The target is an allene oxide cyclase barrel-like domain-containing protein from Thermomonospora.

Target sequence: MTDAELLRLVRTAFQVHDPPPESVPAAARAAFRLREPDAALAGLVRDGDDEALPALRGDGTRLLVFAGGGLTVEVEVTGGEQVYQIAGQLLPPAHARVRVRHTDGELDGRAGPAGQFVVDGVPAGLISLLFRLPDDSSVVTSWIRL

Starting antibody Fv, with heavy (HC) and light (LC) chains each numbered sequentially: VH: QVQLQESGPGLVKPSETLSLTCTVSGFSHSNYSLHWVRQAPGKGLEWLGVILYTGTTLYNTPFTSRLTISVDTSKNQFSLKLSSVTAADTAVYYCARAGRFTIAHWGQGTLVTVSS VL: EIVLTQSPDFQSVTPKEKVTITCRASQSVSRVLHWYQQKPDQSPKLLIKHATTLQSGIPSRFSGSGSGTDFTLTINSLEAEDAATYYCQQTFVSSFTFGQGTKLEIK

This is the structural model for those sequences.
């Protein structure tokens, strides 16, 4: 895949929704610079609550599932308009270093041996999760907007 | 809506195997991770183990030699077997769905008494 | 492996007062700690997940705080219906241990 094709795909993903602000090209360029060429990609396979139990969820909760690189990452996003908590589960369970990457920086976290992690203080905007596994391999999620 | 129902015998003889079933009903056909928790009369909660929807099981350390948790996905039924029981295994046994994305649901519990 | 020690074991409380219950882990559990309420003859009920997130349907007088080894459950203005036993649980490291419980009774 060429760099131009990658940028086009990123742009298309943002345009499927509400019209993005003028900063979208800048965000796409930041995402390209922050990509991890040696990490396996876990792509977004579910966004939102389209399972049979939507009435059991709390208000303001957004559910995300990423899959790829032999890993499934289930993520619950809770919070207000400016600051979020991300809680997640790695499947299969494994301890990992977790990094929540955003366009202005990163937040660190850890998944314990049961594969669960929680990261507070995540700013609104584009984010991606990076996991460093015990075998020194890495998995990175596609970017999503909070 | 998701409901959890424990079932099994209320009385088990010492040295035998305690066997319980948890039947889950609702619209979800995936992402069943199910815990077993017990509570001896007048005592606190004791986590026994979990089966994740991938089939992976994790057991509380003291129970690893006696406890088996399994699932029959065709029936949405989860099972607990605890071998070589003694009076110390007398408790209310709960199945519970607890997870990051879900509302944690507990069954109503079933009392199992270990007595001759 | 990880022991969760709650304080106090028991507290007699007055309605409308602020109540604080603590849970201390023998090792860091990050923020992967949850709080449950159990009323007599009832199943436990999830109050707080991931240290701070209020479960849907739980009154806002309940709140949680902490990370690492020290966690607190707060009931800001106690109601009579809050008389119950409260448990913390960690799910960071198997075994997913519970604290020993804190029983609240109304004066």
């Amino acid at each position: 895949m060429t760099d131009a094709e990658l940028l086009r795909l990123v742009r298309t993903a943002f345009q499927v929704h509400d019209p993005p602000p003028e900063s979208v090209p800048a965000a796409a360029r930041a995402a390209f610079r922050l990509r991890e060429p040696d990490a396996a990609l876990a792509g977004l396979v579910r966004d939102g609550d389209d399972e049979a139990l939507p009435a059991l969820r709390g208000d303001g909760t957004r559910l995300l599932v990423f899959a790829g690189g032999g890993l499934t990452v289930e993520v619950e996003v809770t919070g207000g308009e400016q600051v979020y908590q991300i809680a997640g589960q790695l499947l299969p369970p494994a301890h990992a270093r977790v990094r929540v990457r955003h366009t202005d920086g990163e937040l660190d976290g850890r998944a314990g041996p049961a594969g669960q992690f929680v990261v507070d203080g995540v700013p609104a905007g584009l984010i991606s999760l990076l996991f460093r596994l015990p075998d020194d391999s890495s998995v990175v999620t596609s970017w999503i907007r909070l | 809506q998701v409901q959890l129902q424990e079932s099994g015998p209320g009385l088990v003889k010492p040295s035998e195997t305690l066997s319980l079933t948890c039947t889950v009903s609702g619209f979800s056909h995936s992402n069943y991770s199910l815990h077993w928790v017990r509570q001896a009369p007048g005592k606190g909660l004791e986590w026994l183990g979990v089966i994740l929807y991938t089939g992976t099981t994790l057991y509380n350390t003291p129970f690893t030699s006696r406890l088996t948790i399994s699932v029959d996905t065709s029936k949405n039924q989860f099972s607990l077997k605890l071998s070589s029981v003694t009076a110390a295994d007398t408790a209310v046994y709960y199945c519970a769905r607890a997870g990051r994305f879900t509302i944690a649901h507990w069954g109503q519990g079933t009392l199992v008494t270990v007595s001759s | 492996e990880i022991v969760l020690t709650q304080s106090p074991d028991f507290q007699s409380v007055t309605p409308k007062e602020k109540v604080t219950i603590t849970c201390r882990a023998s090792q860091s559990v990050s923020r992967v700690l949850h709080w449950y309420q159990q009323k007599p003859d009832q199943s436990p009920k999830l109050l707080i997940k991931h240290a701070t997130t209020l479960q849907s349907g739980i009154p806002s007088r309940f709140s949680g705080s902490g990370s690492g080894t020290d966690f607190t459950l707060t009931i800001n203005s106690l109601e009579a219906e809050d008389a119950a036993t409260y448990y913390c649980q960690q799910t960071f490291v198997s075994s997913f241990t519970f604290g020993q419980g804190t029983k609240l009774e109304i004066k």

All structures and outcomes here are computed rather than measured, and real binding may differ.

## Variant 1: HC F101V

Relative to the starting design, HC F101V does essentially nothing to predicted binding. The phenylalanine in CDR-H3 lies across target strand residues E74, V75 and E76. The smaller valine instead meets target G88 and makes a backbone hydrogen bond to target Q116, which may offset the loss of the ring. The starting design remains the incumbent.

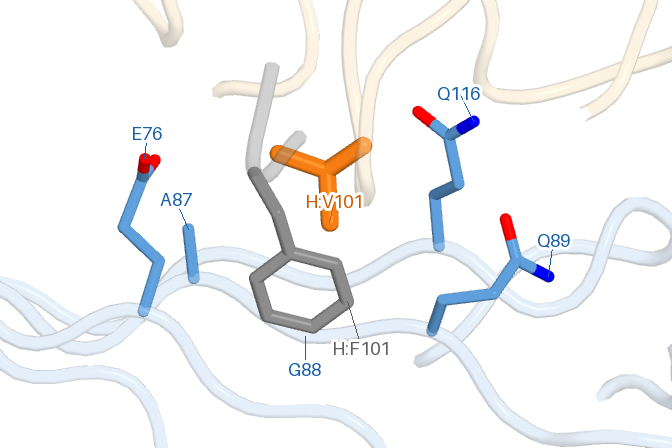
HC F101V near target E76, G88 and Q116, with the old binder laid onto the new pose, the old side chain gray, the new one orange and target residues blue. Throughout, dashed lines are the polar contacts of just the one model drawn; the description keeps to bonds found in a majority of the models.

## Variant 2: LC R31K

The modeled complex suggests that LC R31K tightens binding. In this CDR-L1 position, arginine and lysine both rest against target V118 and D120 and form a salt bridge with the aspartate. Elsewhere, HC V2 loses contact with target L53, and HC H105 with target L56. These contacts do not explain the gain, but the variant becomes the incumbent.

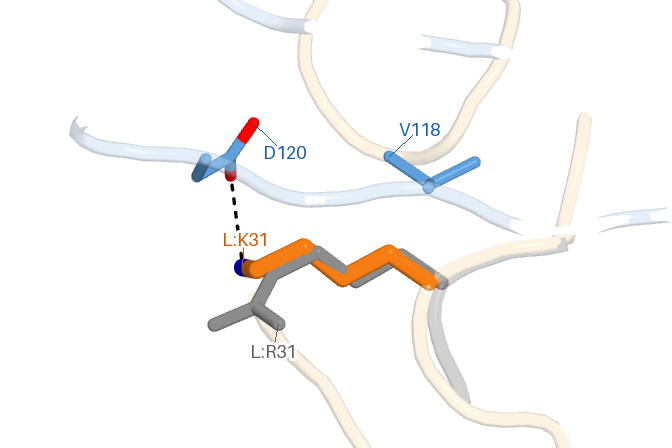
LC R31K beside target V118 and D120.

## Variant 3: HC G26E

The predicted binding call for HC G26E is no change. Neither glycine nor glutamate makes steady contact with the target from this spot in CDR-H1, so the added charge has no partner there. HC R100 comes close to the similarly charged target R46, without apparent cost. The incumbent keeps its glycine.

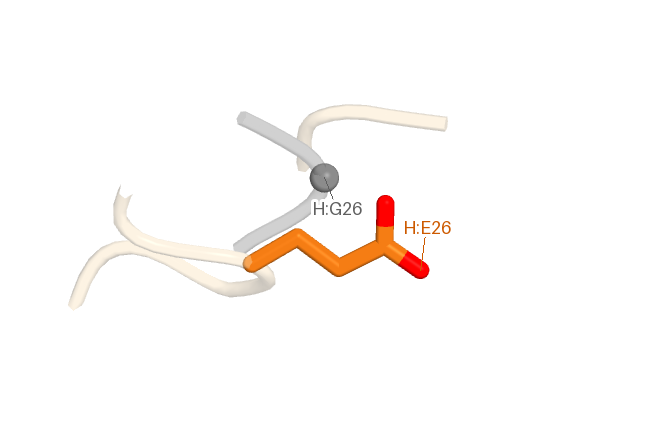
HC G26E, with the old binder laid onto the new pose and no target residue close enough to draw.

## Variant 4: HC N31S/L52Y

With HC N31S/L52Y, the binder is a stronger predicted hit than the incumbent. In CDR-H2, leucine only grazes target P93, whereas tyrosine settles against both target L91 and P93, a nonpolar patch that suits a broad ring. The CDR-H1 mutation swaps a faint contact with target D50 for one with target R46. LC F92 also gains a backbone-to-backbone hydrogen bond with target A114.

The tyrosine offers a plausible explanation, but neither mutation is tested alone. Both carry forward.

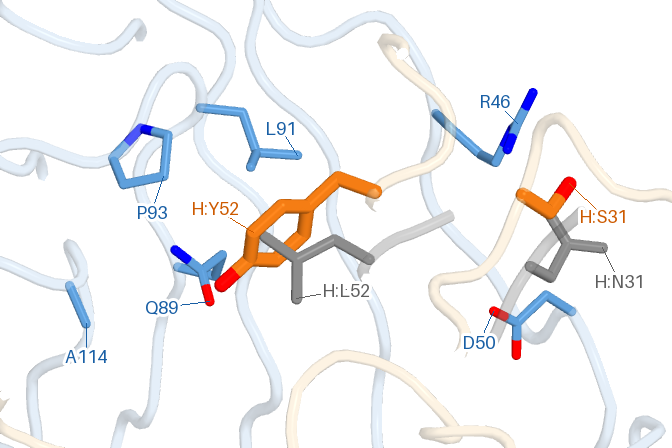
HC N31S/L52Y with target R46, D50, L91 and P93.

## Variant 5: HC F101T/LC T53R

In the HC F101T/LC T53R variant, binding is expected to be about as strong as in the incumbent. HC F101 by now spans target E74, E76, A87, G88, Q89 and Q116. Threonine retains just the G88 contact and the backbone hydrogen bond to Q116. In CDR-L2, arginine replaces a hydrogen bond to target Q85 with packing against target T78 and Q85. One mutation could be masking the other, and neither is kept.

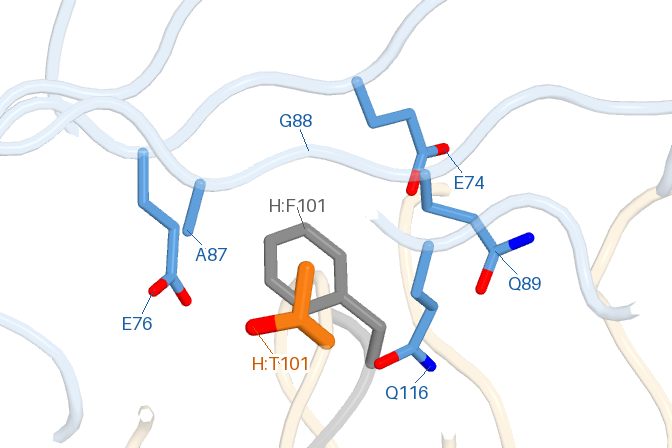
HC F101T among target E74, E76, G88, Q89 and Q116.

## Variant 6: HC Y32R/LC F92Q

Introduced together, HC Y32R/LC F92Q compromise the predicted affinity. In CDR-L3, F92 lies along target R110, A111 and G112, with its backbone hydrogen-bonded to target A114. Glutamine only skims this stretch, and neighboring LC V93 loses target P113. In CDR-H1, arginine trades the tyrosine's contact with target E51 for a salt bridge to target E74, while HC R97 loses its bridge to E51.

Removing the ring from this flat surface may be the larger cost, though the pair cannot be separated. Both are dropped.

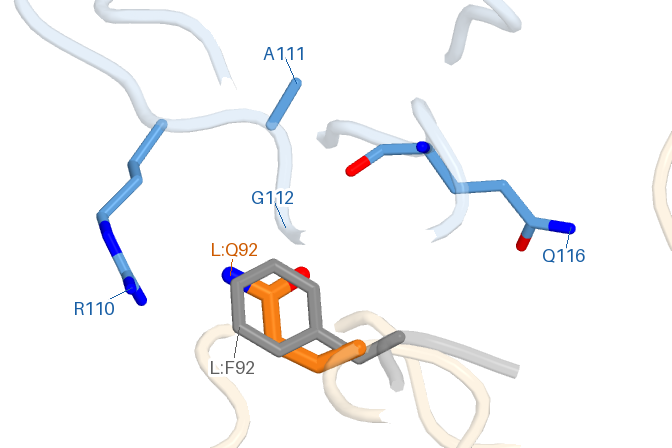
LC F92Q beside target R110, A111, G112 and Q116.

## Variant 7: HC R97S/LC T91V

What HC R97S/LC T91V does to computed binding is next to nothing. Serine removes the salt bridge between CDR-H3 and target E51. Valine in CDR-L3 resembles threonine in shape but lacks its hydroxyl, so it touches target Q116 without the hydrogen bond. LC V93 also slips off target P113. Both polar links appear dispensable, perhaps because water competes for them. The incumbent stands.

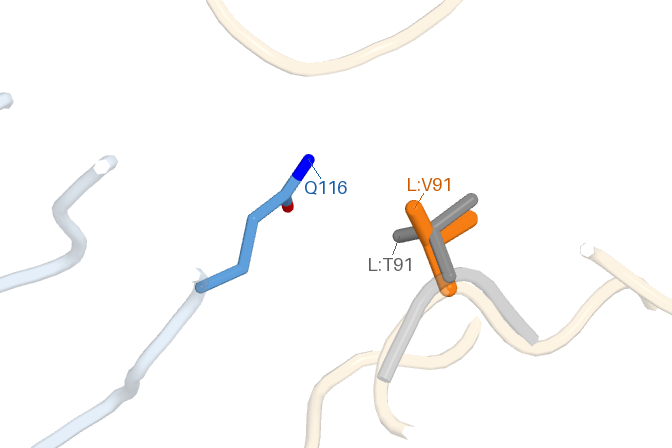
LC T91V next to target Q116.

## Variant 8: LC V93S

The model suggests that LC V93S binds more tightly than the incumbent. Valine in CDR-L3 presses against target P113, while serine only brushes target P113 and A114. However, LC F92 now reaches P113 and HC L58 meets A114, even as HC R97 loses its salt bridge to target E51. A smaller side chain may let this target loop settle closer to the surrounding binder residues. This is the new incumbent.

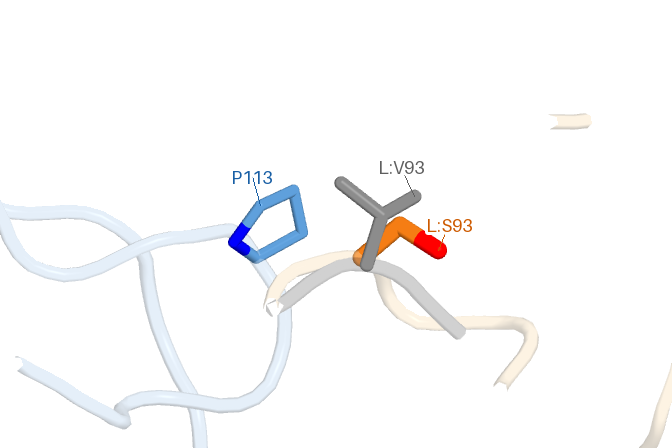
LC V93S next to target P113.

## Variant 9: HC F27L

For HC F27L, the computed binding call is no change. Phenylalanine in CDR-H1 touches target L53, and leucine keeps that nonpolar contact while adding target L56. Further contacts form between HC R97 and target L56, HC F101 and target Q116, and LC S94 and target P113. More contact does not necessarily make a better design, and the mutation is not kept.

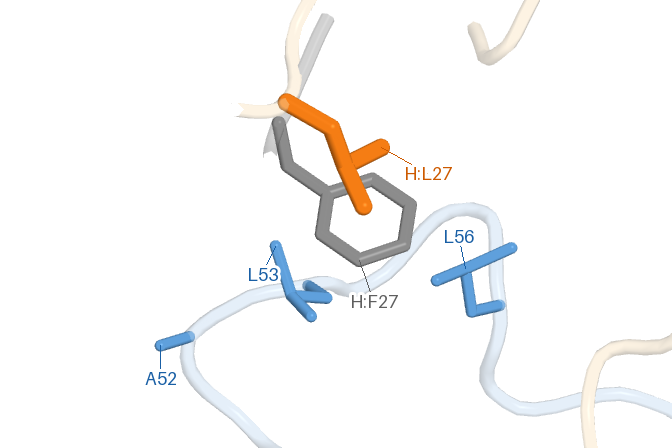
HC F27L near target A52, L53 and L56.

## Variant 10: HC Y53R/LC Q55R

The binder with HC Y53R/LC Q55R is predicted to be a comparable hit to the incumbent. In CDR-H2, the tyrosine's contact with target L91 gives way to a salt bridge with target E74. The CDR-L2 arginine just reaches target D59, where glutamine had no steady partner, and LC T52 loses its hydrogen bond to target Q85. Gains and losses may cancel, and the incumbent stays.

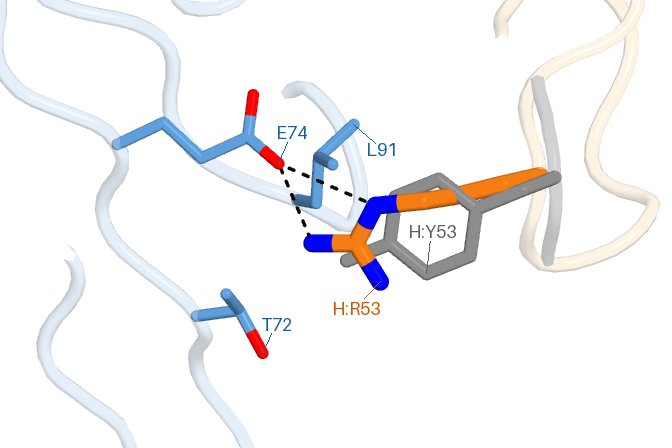
HC Y53R with target T72, E74 and L91.

## Variant 11: HC G99W/LC S28Q

With HC G99W/LC S28Q, the modeled hold on the target is about as strong as the incumbent's. Neither position, in CDR-H3 and CDR-L1 respectively, steadily engages the target before or after, so the added bulk seems to go unused. HC T54 picks up target L91 and LC S94 picks up target P113, while HC F101 loses target V75. Neither mutation carries forward.

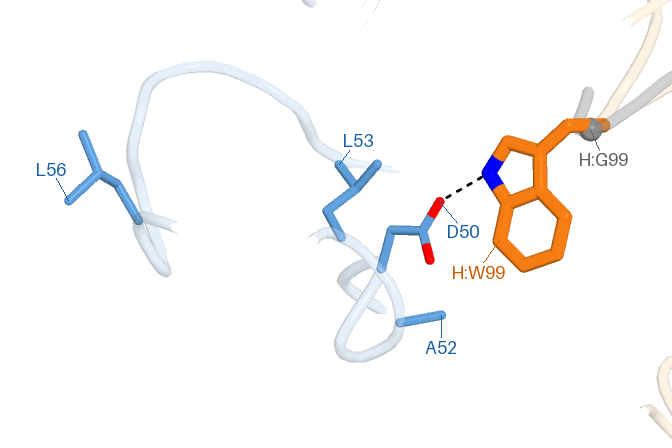
HC G99W with target D50, A52, L53 and L56.

## Variant 12: HC Y53P

Introducing HC Y53P conserves the predicted affinity. Proline gives up the tyrosine's contact with target L91 and makes no lasting one of its own, and the hydrogen bond from LC T52 to target Q85 disappears again. Together with the arginine variant, this suggests that the ring at HC 53 contributes little. The incumbent is unchanged.

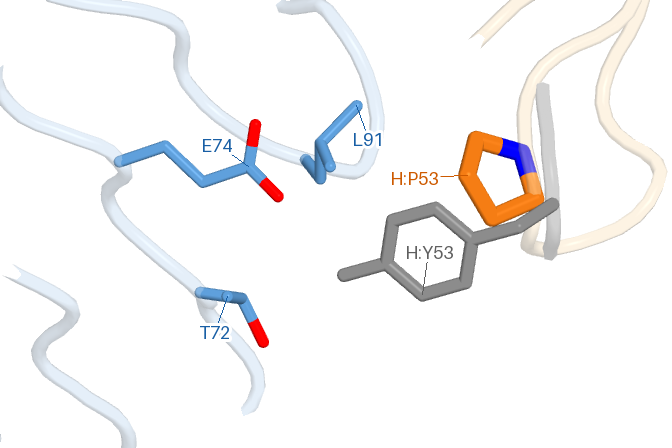
HC Y53P with target T72, E74 and L91.

## Variant 13: LC F92Y

LC F92Y does essentially nothing to expected binding. Tyrosine loses the contact with target R110 but still covers target A111, G112 and P113 and keeps the backbone hydrogen bond to A114. This fits the idea that an aromatic ring suits the site, with the hydroxyl adding little. Phenylalanine stays.

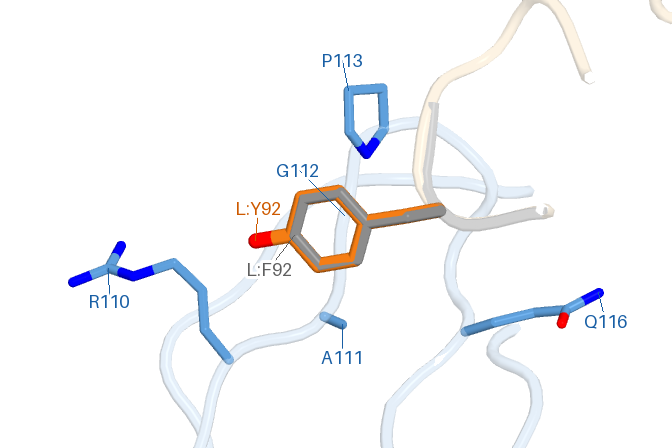
LC F92Y along target R110, A111, G112 and P113.

## Variant 14: HC R100K

The modeled complex suggests that HC R100K leaves binding unchanged. This CDR-H3 arginine forms a salt bridge with target E74 in the starting design, but in the incumbent it leans on target L63. Lysine does the same, probably through the hydrocarbon stem that both side chains have. The mutation is not kept.

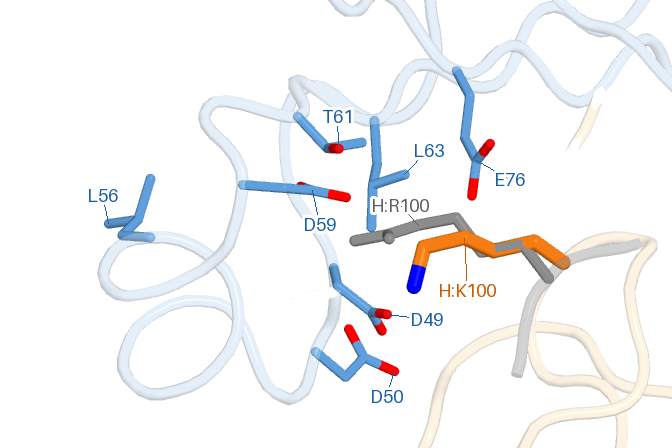
HC R100K near target D59, T61, L63 and E76.

## Variant 15: HC F101K

The predicted binding call for HC F101K is a loss. Phenylalanine covers target E74 to E76 and A87 to Q89, with a backbone hydrogen bond to target Q116. Lysine touches only E74 and Q89, loses that bond and forms no salt bridge despite the nearby glutamates.

Valine and threonine are tolerated here in earlier backgrounds, so the missing ring alone is an unlikely cause. Partly burying an unpaired charge while losing the hydrogen bond is more plausible. The incumbent stays.

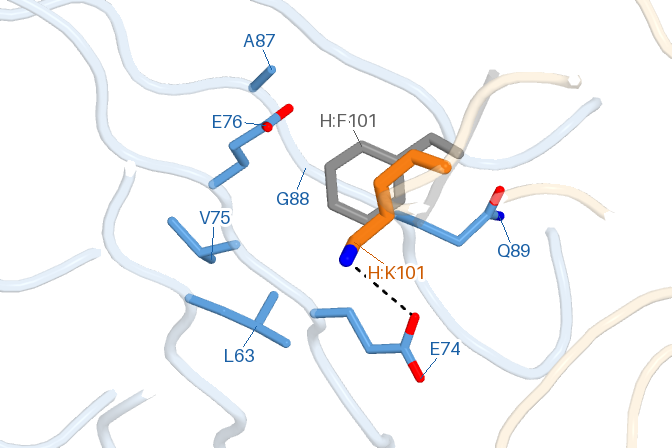
HC F101K among target E74, V75, E76, A87, G88 and Q89.

## The overall best

Variant 8, carrying HC N31S/L52Y and LC R31K/V93S, is the best design. It is predicted to bind far better than the start, and its interface is modeled with confidence.

Final sequence: VH: QVQLQESGPGLVKPSETLSLTCTVSGFSHSSYSLHWVRQAPGKGLEWLGVIYYTGTTLYNTPFTSRLTISVDTSKNQFSLKLSSVTAADTAVYYCARAGRFTIAHWGQGTLVTVSS VL: EIVLTQSPDFQSVTPKEKVTITCRASQSVSKVLHWYQQKPDQSPKLLIKHATTLQSGIPSRFSGSGSGTDFTLTINSLEAEDAATYYCQQTFSSSFTFGQGTKLEIK

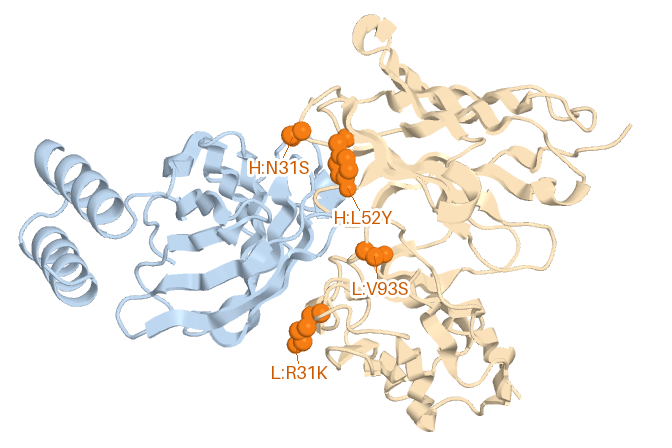
The whole final complex, with the target pale blue, the binder pale orange and side chains that differ from the start as orange spheres.

## What this target wants

The predictions favor a close fit around target R110 to A114: an aromatic ring at LC 92, serine over valine at LC 93, and HC L58 and LC F96 against the alanine. On the target's L91 and P93 patch they favor tyrosine at HC 52, tested only alongside serine at HC 31. Opposite target D120, they prefer lysine to arginine at LC 31.

Across the target's strands, HC 101 appears to need an uncharged side chain, with phenylalanine giving the widest coverage. LC K49 pairs with target E76, while LC V32 and H50 lie against target Q116 to V118, although these binder positions are untested.

Extra bulk or charge at HC 26, HC 99 and LC 28 brings no predicted benefit. The changes to avoid, by these predictions, are lysine at HC 101 and the combination of arginine at HC 32 with glutamine at LC 92.